Substitutions in a nanobody against a fungal phosphatase domain

The target is a phosphotyrosine protein phosphatase I domain-containing protein from Basidiomycota.

Target sequence: MSGPAETKVLAVCLGNICRSPMAEGVLKQIKDENNLPVFVESAGTAAYHEGEYADERTISTLLNHGITMDSLARKVRQSDFNEFDHILAMDGSNLSNLLKIAPKNCKADVKLFGSYGDGKAIQDPYYGGQMGFSKTYEQCLKYGKAFYESLGYTLNAI

Starting nanobody, numbered sequentially along the chain: QVQLVESGGGLVQAGGSLRLSCAASGSTRIPQVMGWYRQAPGKQRDFLAVILLSGRIYYADSVKGRFTISRDNAKNTAYLQMNSLKVEDTAVYYCAASYRVNTPFSYWGQGTQVTVSS

Backbone model:
Amino acid sequence: MSGPAETKVLAVCLGNICRSPMAEGVLKQIKDENNLPVFVESAGTAAYHEGEYADERTISTLLNHGITMDSLARKVRQSDFNEFDHILAMDGSNLSNLLKIAPKNCKADVKLFGSYGDGKAIQDPYYGGQMGFSKTYEQCLKYGKAFYESLGYTLNAI
Amino acid sequence: QVQLVESGGGLVQAGGSLRLSCAASGSTRIPQVMGWYRQAPGKQRDFLAVILLSGRIYYADSVKGRFTISRDNAKNTAYLQMNSLKVEDTAVYYCAASYRVNTPFSYWGQGTQVTVSS
């Protein structure tokens, strides 16, 4: 059985342990609640944490909203630019780094995630307190809904 | 269809212990993730504990050291052992399950009341 073509989305931050796993979890929640034909993954611009689980503060924040996260961190690959339709950078540094390594034949639309909302970056909460992770969740929710709406979906609450 | 049924709730004095059970039925598959949440009147649902089929466990900071989650895969059942109970632990306790990791929980129980008296 074949279904509609699946849109592939990659969320990207620096280390792939705080912000981009949060974005991955939230984007998956929205697509599952709305039965959207979307595949979601996350990665980092650096390999500092490759093979590690997400930061426990990210995991606990997602769990507070009923979202599980057990993915391992990975670095962005050159092939991602031609396998994904959308690459969503968490901040301006992530975006700049992605654009520097994107191939000339890049298929993916590479944008700041906040550009779908208020245009703000999702700041790195790694060295801050727990409140930064709650703010990250709220930004990902707002931008994630707007992102799917920009693709033409109508989102319904359960 | 998958159903989650919690049991083991009730009235207990502060400092006491209680063991909750959550049996999953209606599927031949083993849940990948089982977890426990609670909700006090007028408050948001709070995460407590989760256990993955891989054996990984996460606890909320508020219950770490007092609550222990475990599972019996042969019975498709998760357990929450609650020790050193406080009045603030009074809530309806909900079981949650998913048959895939890295997804929202798909199944929720109806809940069991836990009341901790001083």

Nothing here was measured: every structure and every effect on binding is a model's prediction.

1. Could you assess whether T103I, in CDR3, makes this a better or a worse binder? Prediction: a worse binder. The binder's T103 forms backbone hydrogen bonds with T68 in a target loop. Isoleucine loses them and only grazes the surface, suggesting that its bulk pushes the backbone out of position. The starting design remains the parent sequence.

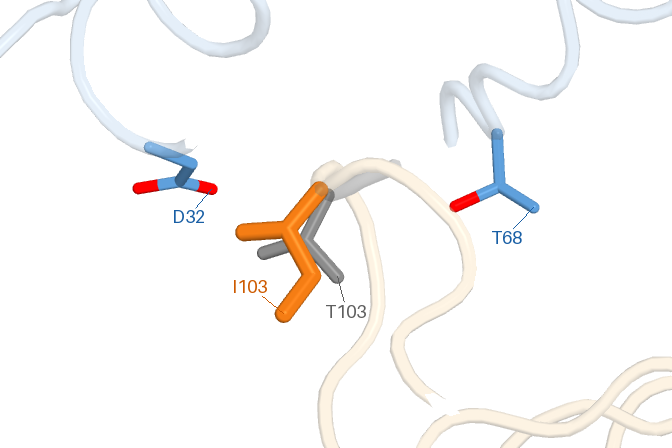
T103I near target D32 and T68, with the old side chain gray, the new one orange and target residues blue. Each close-up shows one of several predicted models, with close polar atoms joined by dashes; the text goes by what most predictions agree on, which may be fewer bonds.

2. Rate V50L, in CDR2: helps, hurts, or neutral? Prediction: it hurts badly. The binder's V50 rests against L63 on a target helix, and with leucine no reliable binding arrangement emerges. Both side chains are hydrophobic, so the likely problem is fitting a longer one into a snug space.

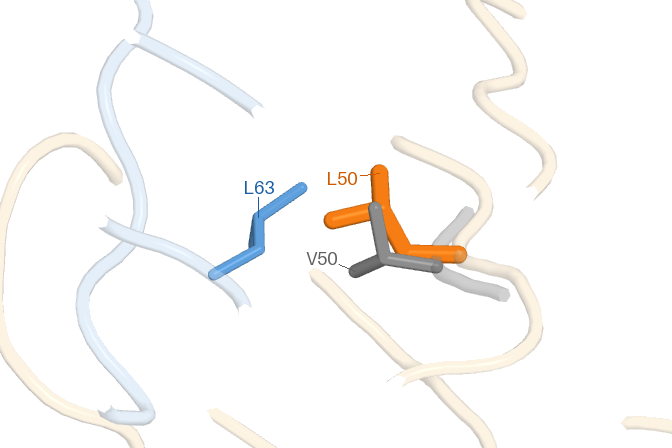
V50L beside target L63.

3. Where does the CDR3 candidate N102I stand relative to the parent sequence in binding the target? Prediction: far behind. The binder's N102 lies along target M69, D70 and S71, hydrogen bonding to the last two. Isoleucine's side chain cannot form such bonds, which may be why this candidate cannot be placed on the target with confidence.

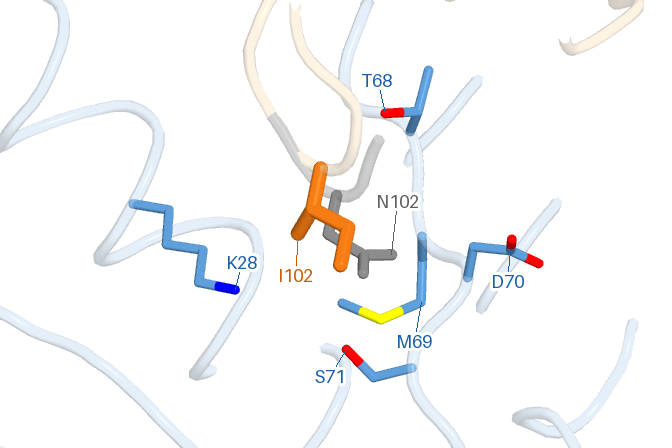
N102I with target K28, T68, M69, D70 and S71.

4. Does R56L, in CDR2, make a better or a worse binder? Prediction: a much worse binder. The binder's R56 lies against target Y53 and forms a salt bridge with target D70. Leucine has neither the reach nor the charge of arginine, and the modelled complex becomes uncertain.

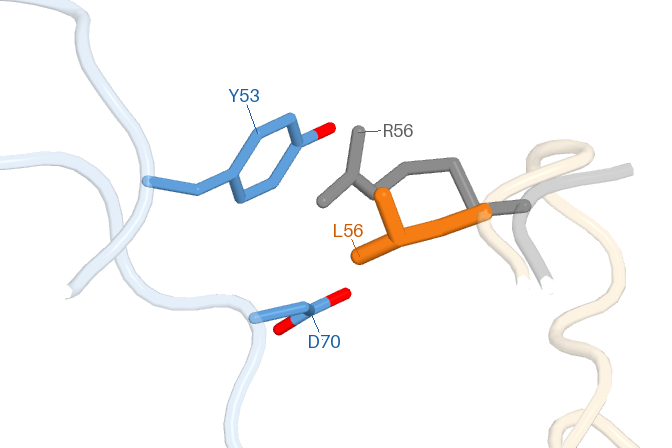
R56L with target Y53 and D70.

5. Rate T28D in CDR1 together with P104L in CDR3: helps, hurts, or neutral? Prediction: it helps. Binder position 28 makes no lasting contact before or after. At 104, proline touches target Q29, while leucine extends along that helix to E33, and the binder's T103 gains a hydrogen bond to target D32. Leucine is the more visible contributor, but the substitutions are not separated. Both enter the parent sequence.

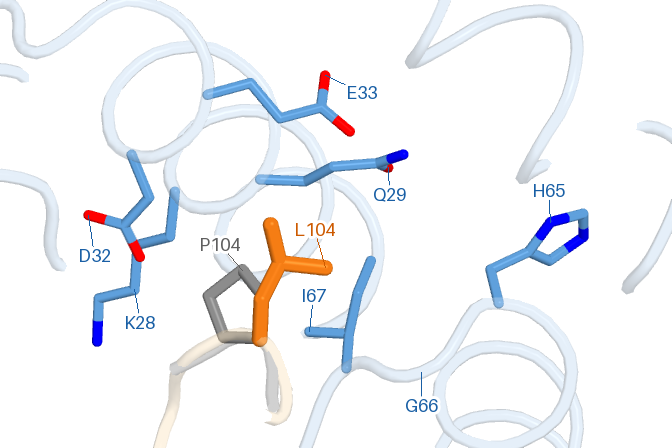
P104L with target K28, Q29, D32, E33, H65, G66 and I67.

6. Where does the CDR2 candidate L52Y stand relative to the parent sequence? Prediction: ahead. Tyrosine leans on target D70, as leucine does. Meanwhile the binder's R56 loses its salt bridge to D70 and its Y58 loses touch with target L63, so the contacts do not explain the gain. Y52 is carried forward.

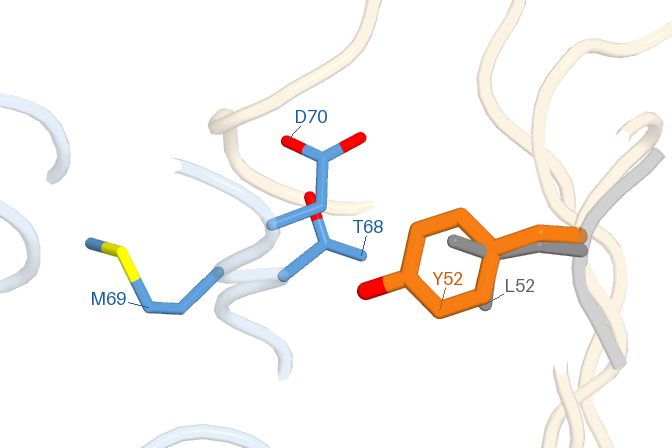
L52Y with target T68, M69 and D70.

7. Do T103G and L104Q, both in CDR3, make a better or a worse binder? Prediction: neither; it stays comparable. Glycine keeps the backbone bonds to target T68 but gives up the hydrogen bond to D32. Glutamine hydrogen bonds to target E33 but loses leucine's packing on Q29 and I67. The binder's R56 and R100 gain salt bridges to target D70 and D32, respectively. Gains and losses may cancel, and the parent sequence is unchanged.

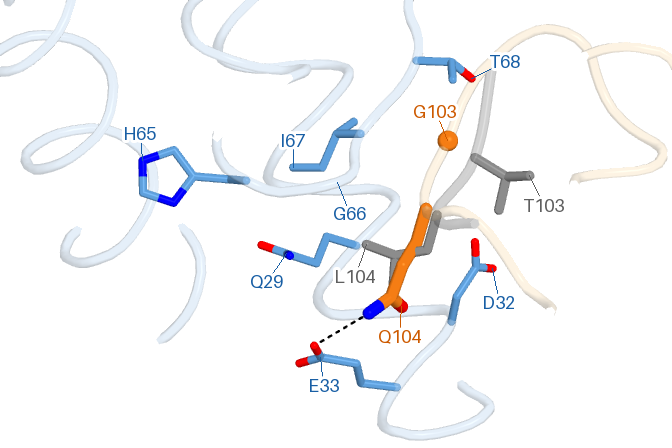
L104Q and T103G with target Q29, D32, E33, H65, G66, I67 and T68.

8. Rate N102T: helps, hurts, or neutral? Prediction: it hurts. Threonine still bonds to the backbone of target D70 and S71 and touches K28 and M69, but it loses asparagine's hydrogen bonds to the D70 and S71 side chains. A short hydroxyl-bearing side chain seems an incomplete replacement for the amide.

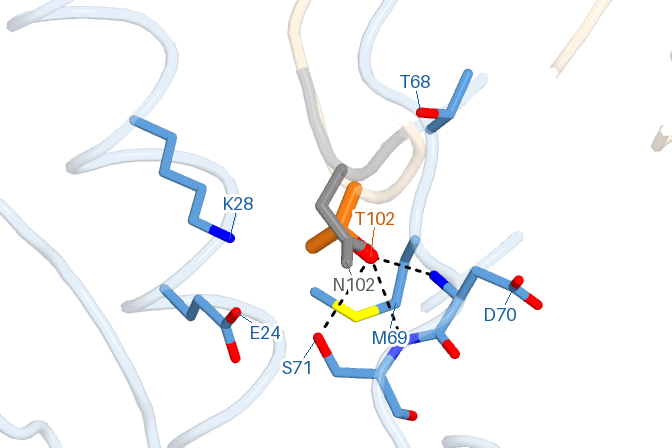
N102T with target E24, K28, T68, M69, D70 and S71.

9. Where does N102K stand relative to the parent sequence? Prediction: far behind. Lysine reaches target E24 to form a salt bridge, but it comes close to the positively charged target K28 and abandons the hydrogen bonds to D70 and S71. The new charge pair apparently cannot make up for those costs.

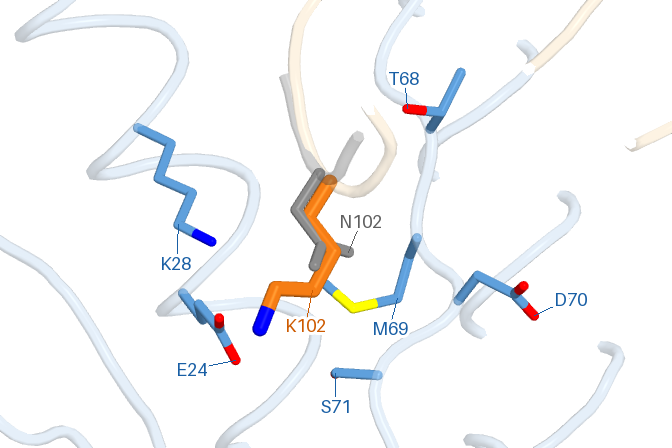
N102K with target E24, K28, T68, M69, D70 and S71.

10. Do N102T and L104A together make a better or a worse binder? Prediction: a worse binder. Threonine keeps a bond to the target's S71 side chain this time, though not to that of D70. Alanine loses contact with target Q29 and E33 and merely brushes G66 and I67. Since N102T is unfavorable alone, alanine's share is unclear.

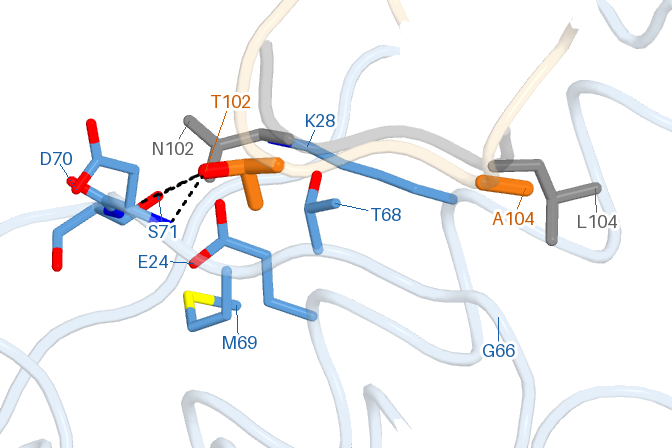
N102T and L104A with target E24, K28, G66, T68, M69, D70 and S71.

11. Rate L104K: helps, hurts, or neutral? Prediction: neutral. Lysine preserves the packing on target Q29 and forms a salt bridge with E33, while contact with I67 and the bond from binder T103 to target D32 disappear. The position seems to accept a long side chain whether hydrophobic or positive. The parent sequence keeps leucine.

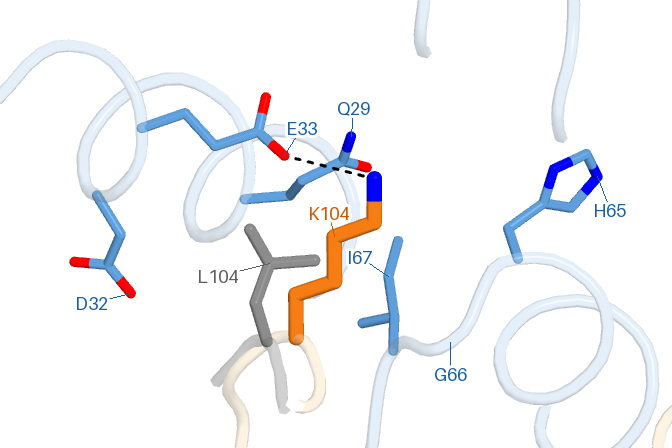
L104K with target Q29, D32, E33, H65, G66 and I67.

12. Where does the candidate with Y58G in CDR2 and N102S in CDR3 stand relative to the parent sequence? Prediction: far behind. Glycine removes the ring that covers target E56 and I59. Serine retains hydrogen bonds to target S71 and the D70 backbone, but not to the D70 side chain. Either substitution could be costly, and neither is tested alone.

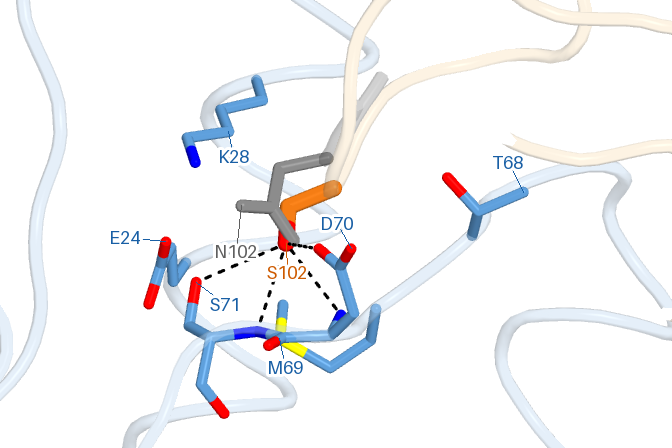
N102S with target E24, K28, T68, M69, D70 and S71.

13. Does T103N make a better or a worse binder? Prediction: a worse binder. Asparagine maintains the backbone bonds to target T68 but loses the hydrogen bond to D32, and the return of the salt bridge between binder R56 and target D70 does not compensate. Like isoleucine, asparagine is larger than threonine, so crowding is a possible cause.

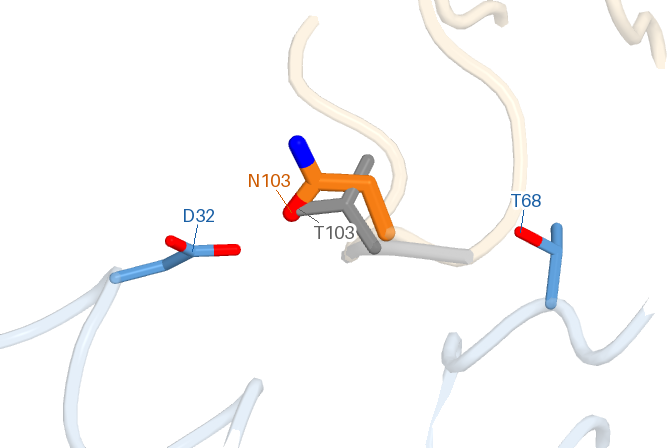
T103N with target D32 and T68.

14. Rate Y52K: helps, hurts, or neutral? Prediction: it hurts badly. The binder's Y52 sits against target D70, so lysine might seem a natural partner, yet no dependable complex is modelled. Leucine and tyrosine are both accommodated, suggesting that this spot needs packing surface more than an opposite charge.

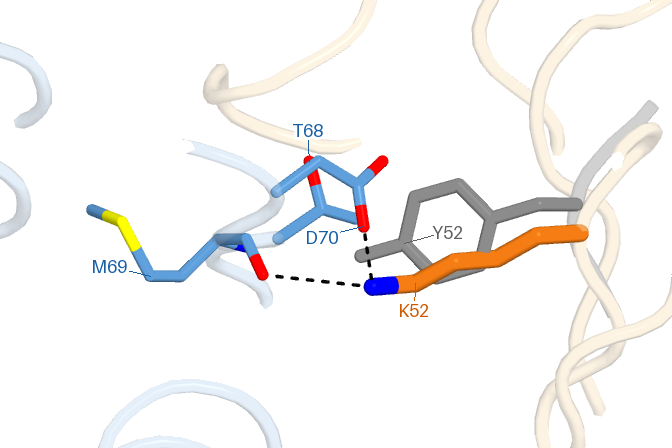
Y52K with target T68, M69 and D70.

15. Where does the candidate with Y58R in CDR2 and R100S in CDR3 stand relative to the parent sequence? Prediction: behind. Arginine at 58 stays against target I59 and forms a salt bridge with E56. Binder position 100 has no persistent contact with either side chain. Losing the aromatic ring may matter, but the contacts offer no clear explanation, and neither substitution is isolated.

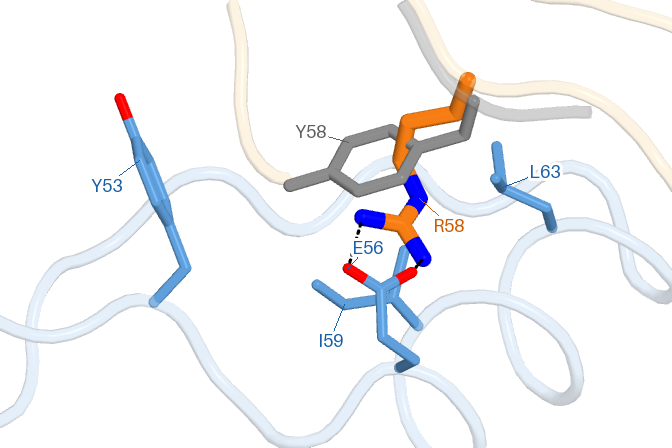
Y58R with target Y53, E56, I59 and L63.

16. Does N102H make a better or a worse binder? Prediction: a much worse binder. Histidine presses against target K28, D70 and S71 and still bonds to the loop's backbone, but loses the hydrogen bonds to the D70 and S71 side chains. Its ring probably cannot reproduce the geometry of asparagine's amide.

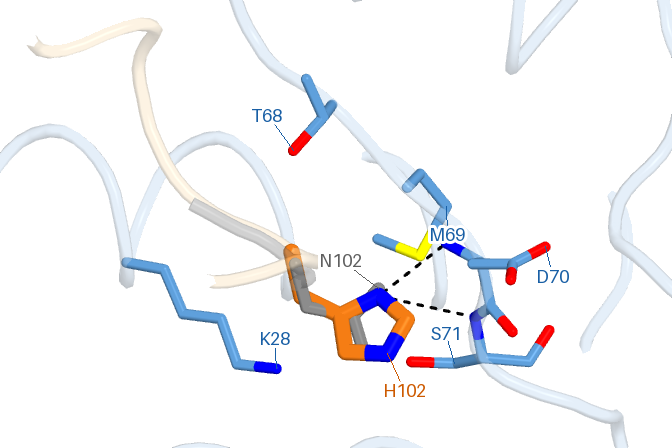
N102H with target K28, T68, M69, D70 and S71.

17. Rate T103G on its own: helps, hurts, or neutral? Prediction: it helps. Glycine loses the bond to target D32 but keeps its backbone bonds to T68. Although binder N102 loses its own bond to T68, the binder's Y52, R56 and Y58 gain contacts with target T68, D70 and L63, respectively. Removing the side chain may let the loop settle more comfortably. The result also suggests that L104Q offsets this benefit in candidate 7. G103 joins the parent sequence.

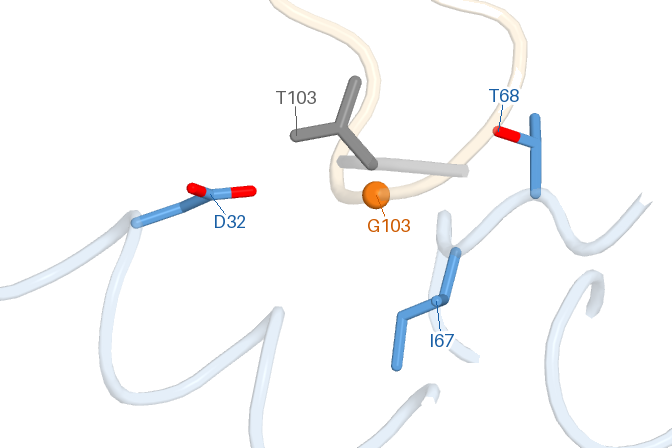
T103G with target D32, I67 and T68.

18. Where does the CDR3 candidate F105V stand relative to the parent sequence? Prediction: about level. Valine keeps the backbone hydrogen bond and packing with target G66, while both this position and binder Y52 lose contact with target T68. The backbone seems to matter more here than the ring. The parent sequence keeps phenylalanine.

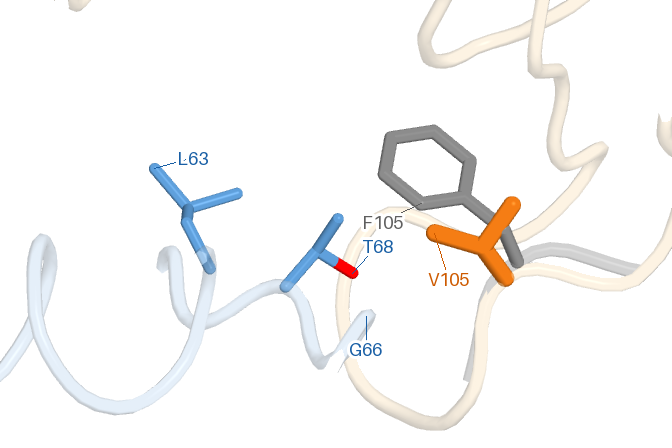
F105V with target L63, G66 and T68.

The best design is candidate 17, carrying T28D, L52Y, T103G and P104L. It is predicted to bind far better than the start, and its interface is modelled with confidence.

Final sequence: QVQLVESGGGLVQAGGSLRLSCAASGSDRIPQVMGWYRQAPGKQRDFLAVIYLSGRIYYADSVKGRFTISRDNAKNTAYLQMNSLKVEDTAVYYCAASYRVNGLFSYWGQGTQVTVSS

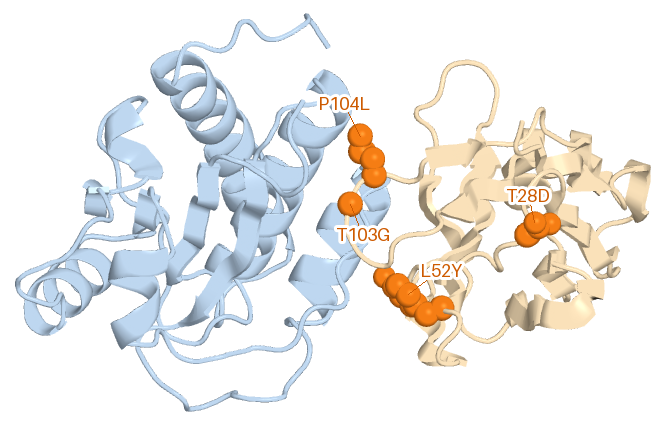
The whole final complex, with the target pale blue, the binder pale orange and side chains that differ from the start as orange spheres.

The predictions favor a binder whose CDR3 follows the target loop from G66 to S71. They prefer asparagine at binder position 102 to every replacement tried, probably for its hydrogen bonds to D70 and S71. At 103 they favor glycine, with its backbone bonded to target T68, over threonine and the bulkier isoleucine and asparagine. Position 104 accepts leucine or lysine against the target's Q29 to E33 helix, and 105 accepts phenylalanine or valine.

Beside this loop, the predictions favor tyrosine at binder position 52 and arginine at 56, both next to target D70. The target's I59 and L63 are covered by the binder's V50 and, on less direct evidence of need, Y58, with framework Y37 and F47 also meeting L63. They argue against leucine at 50 or 56, lysine at 52 or 102, and adding a salt bridge at the expense of a close fit.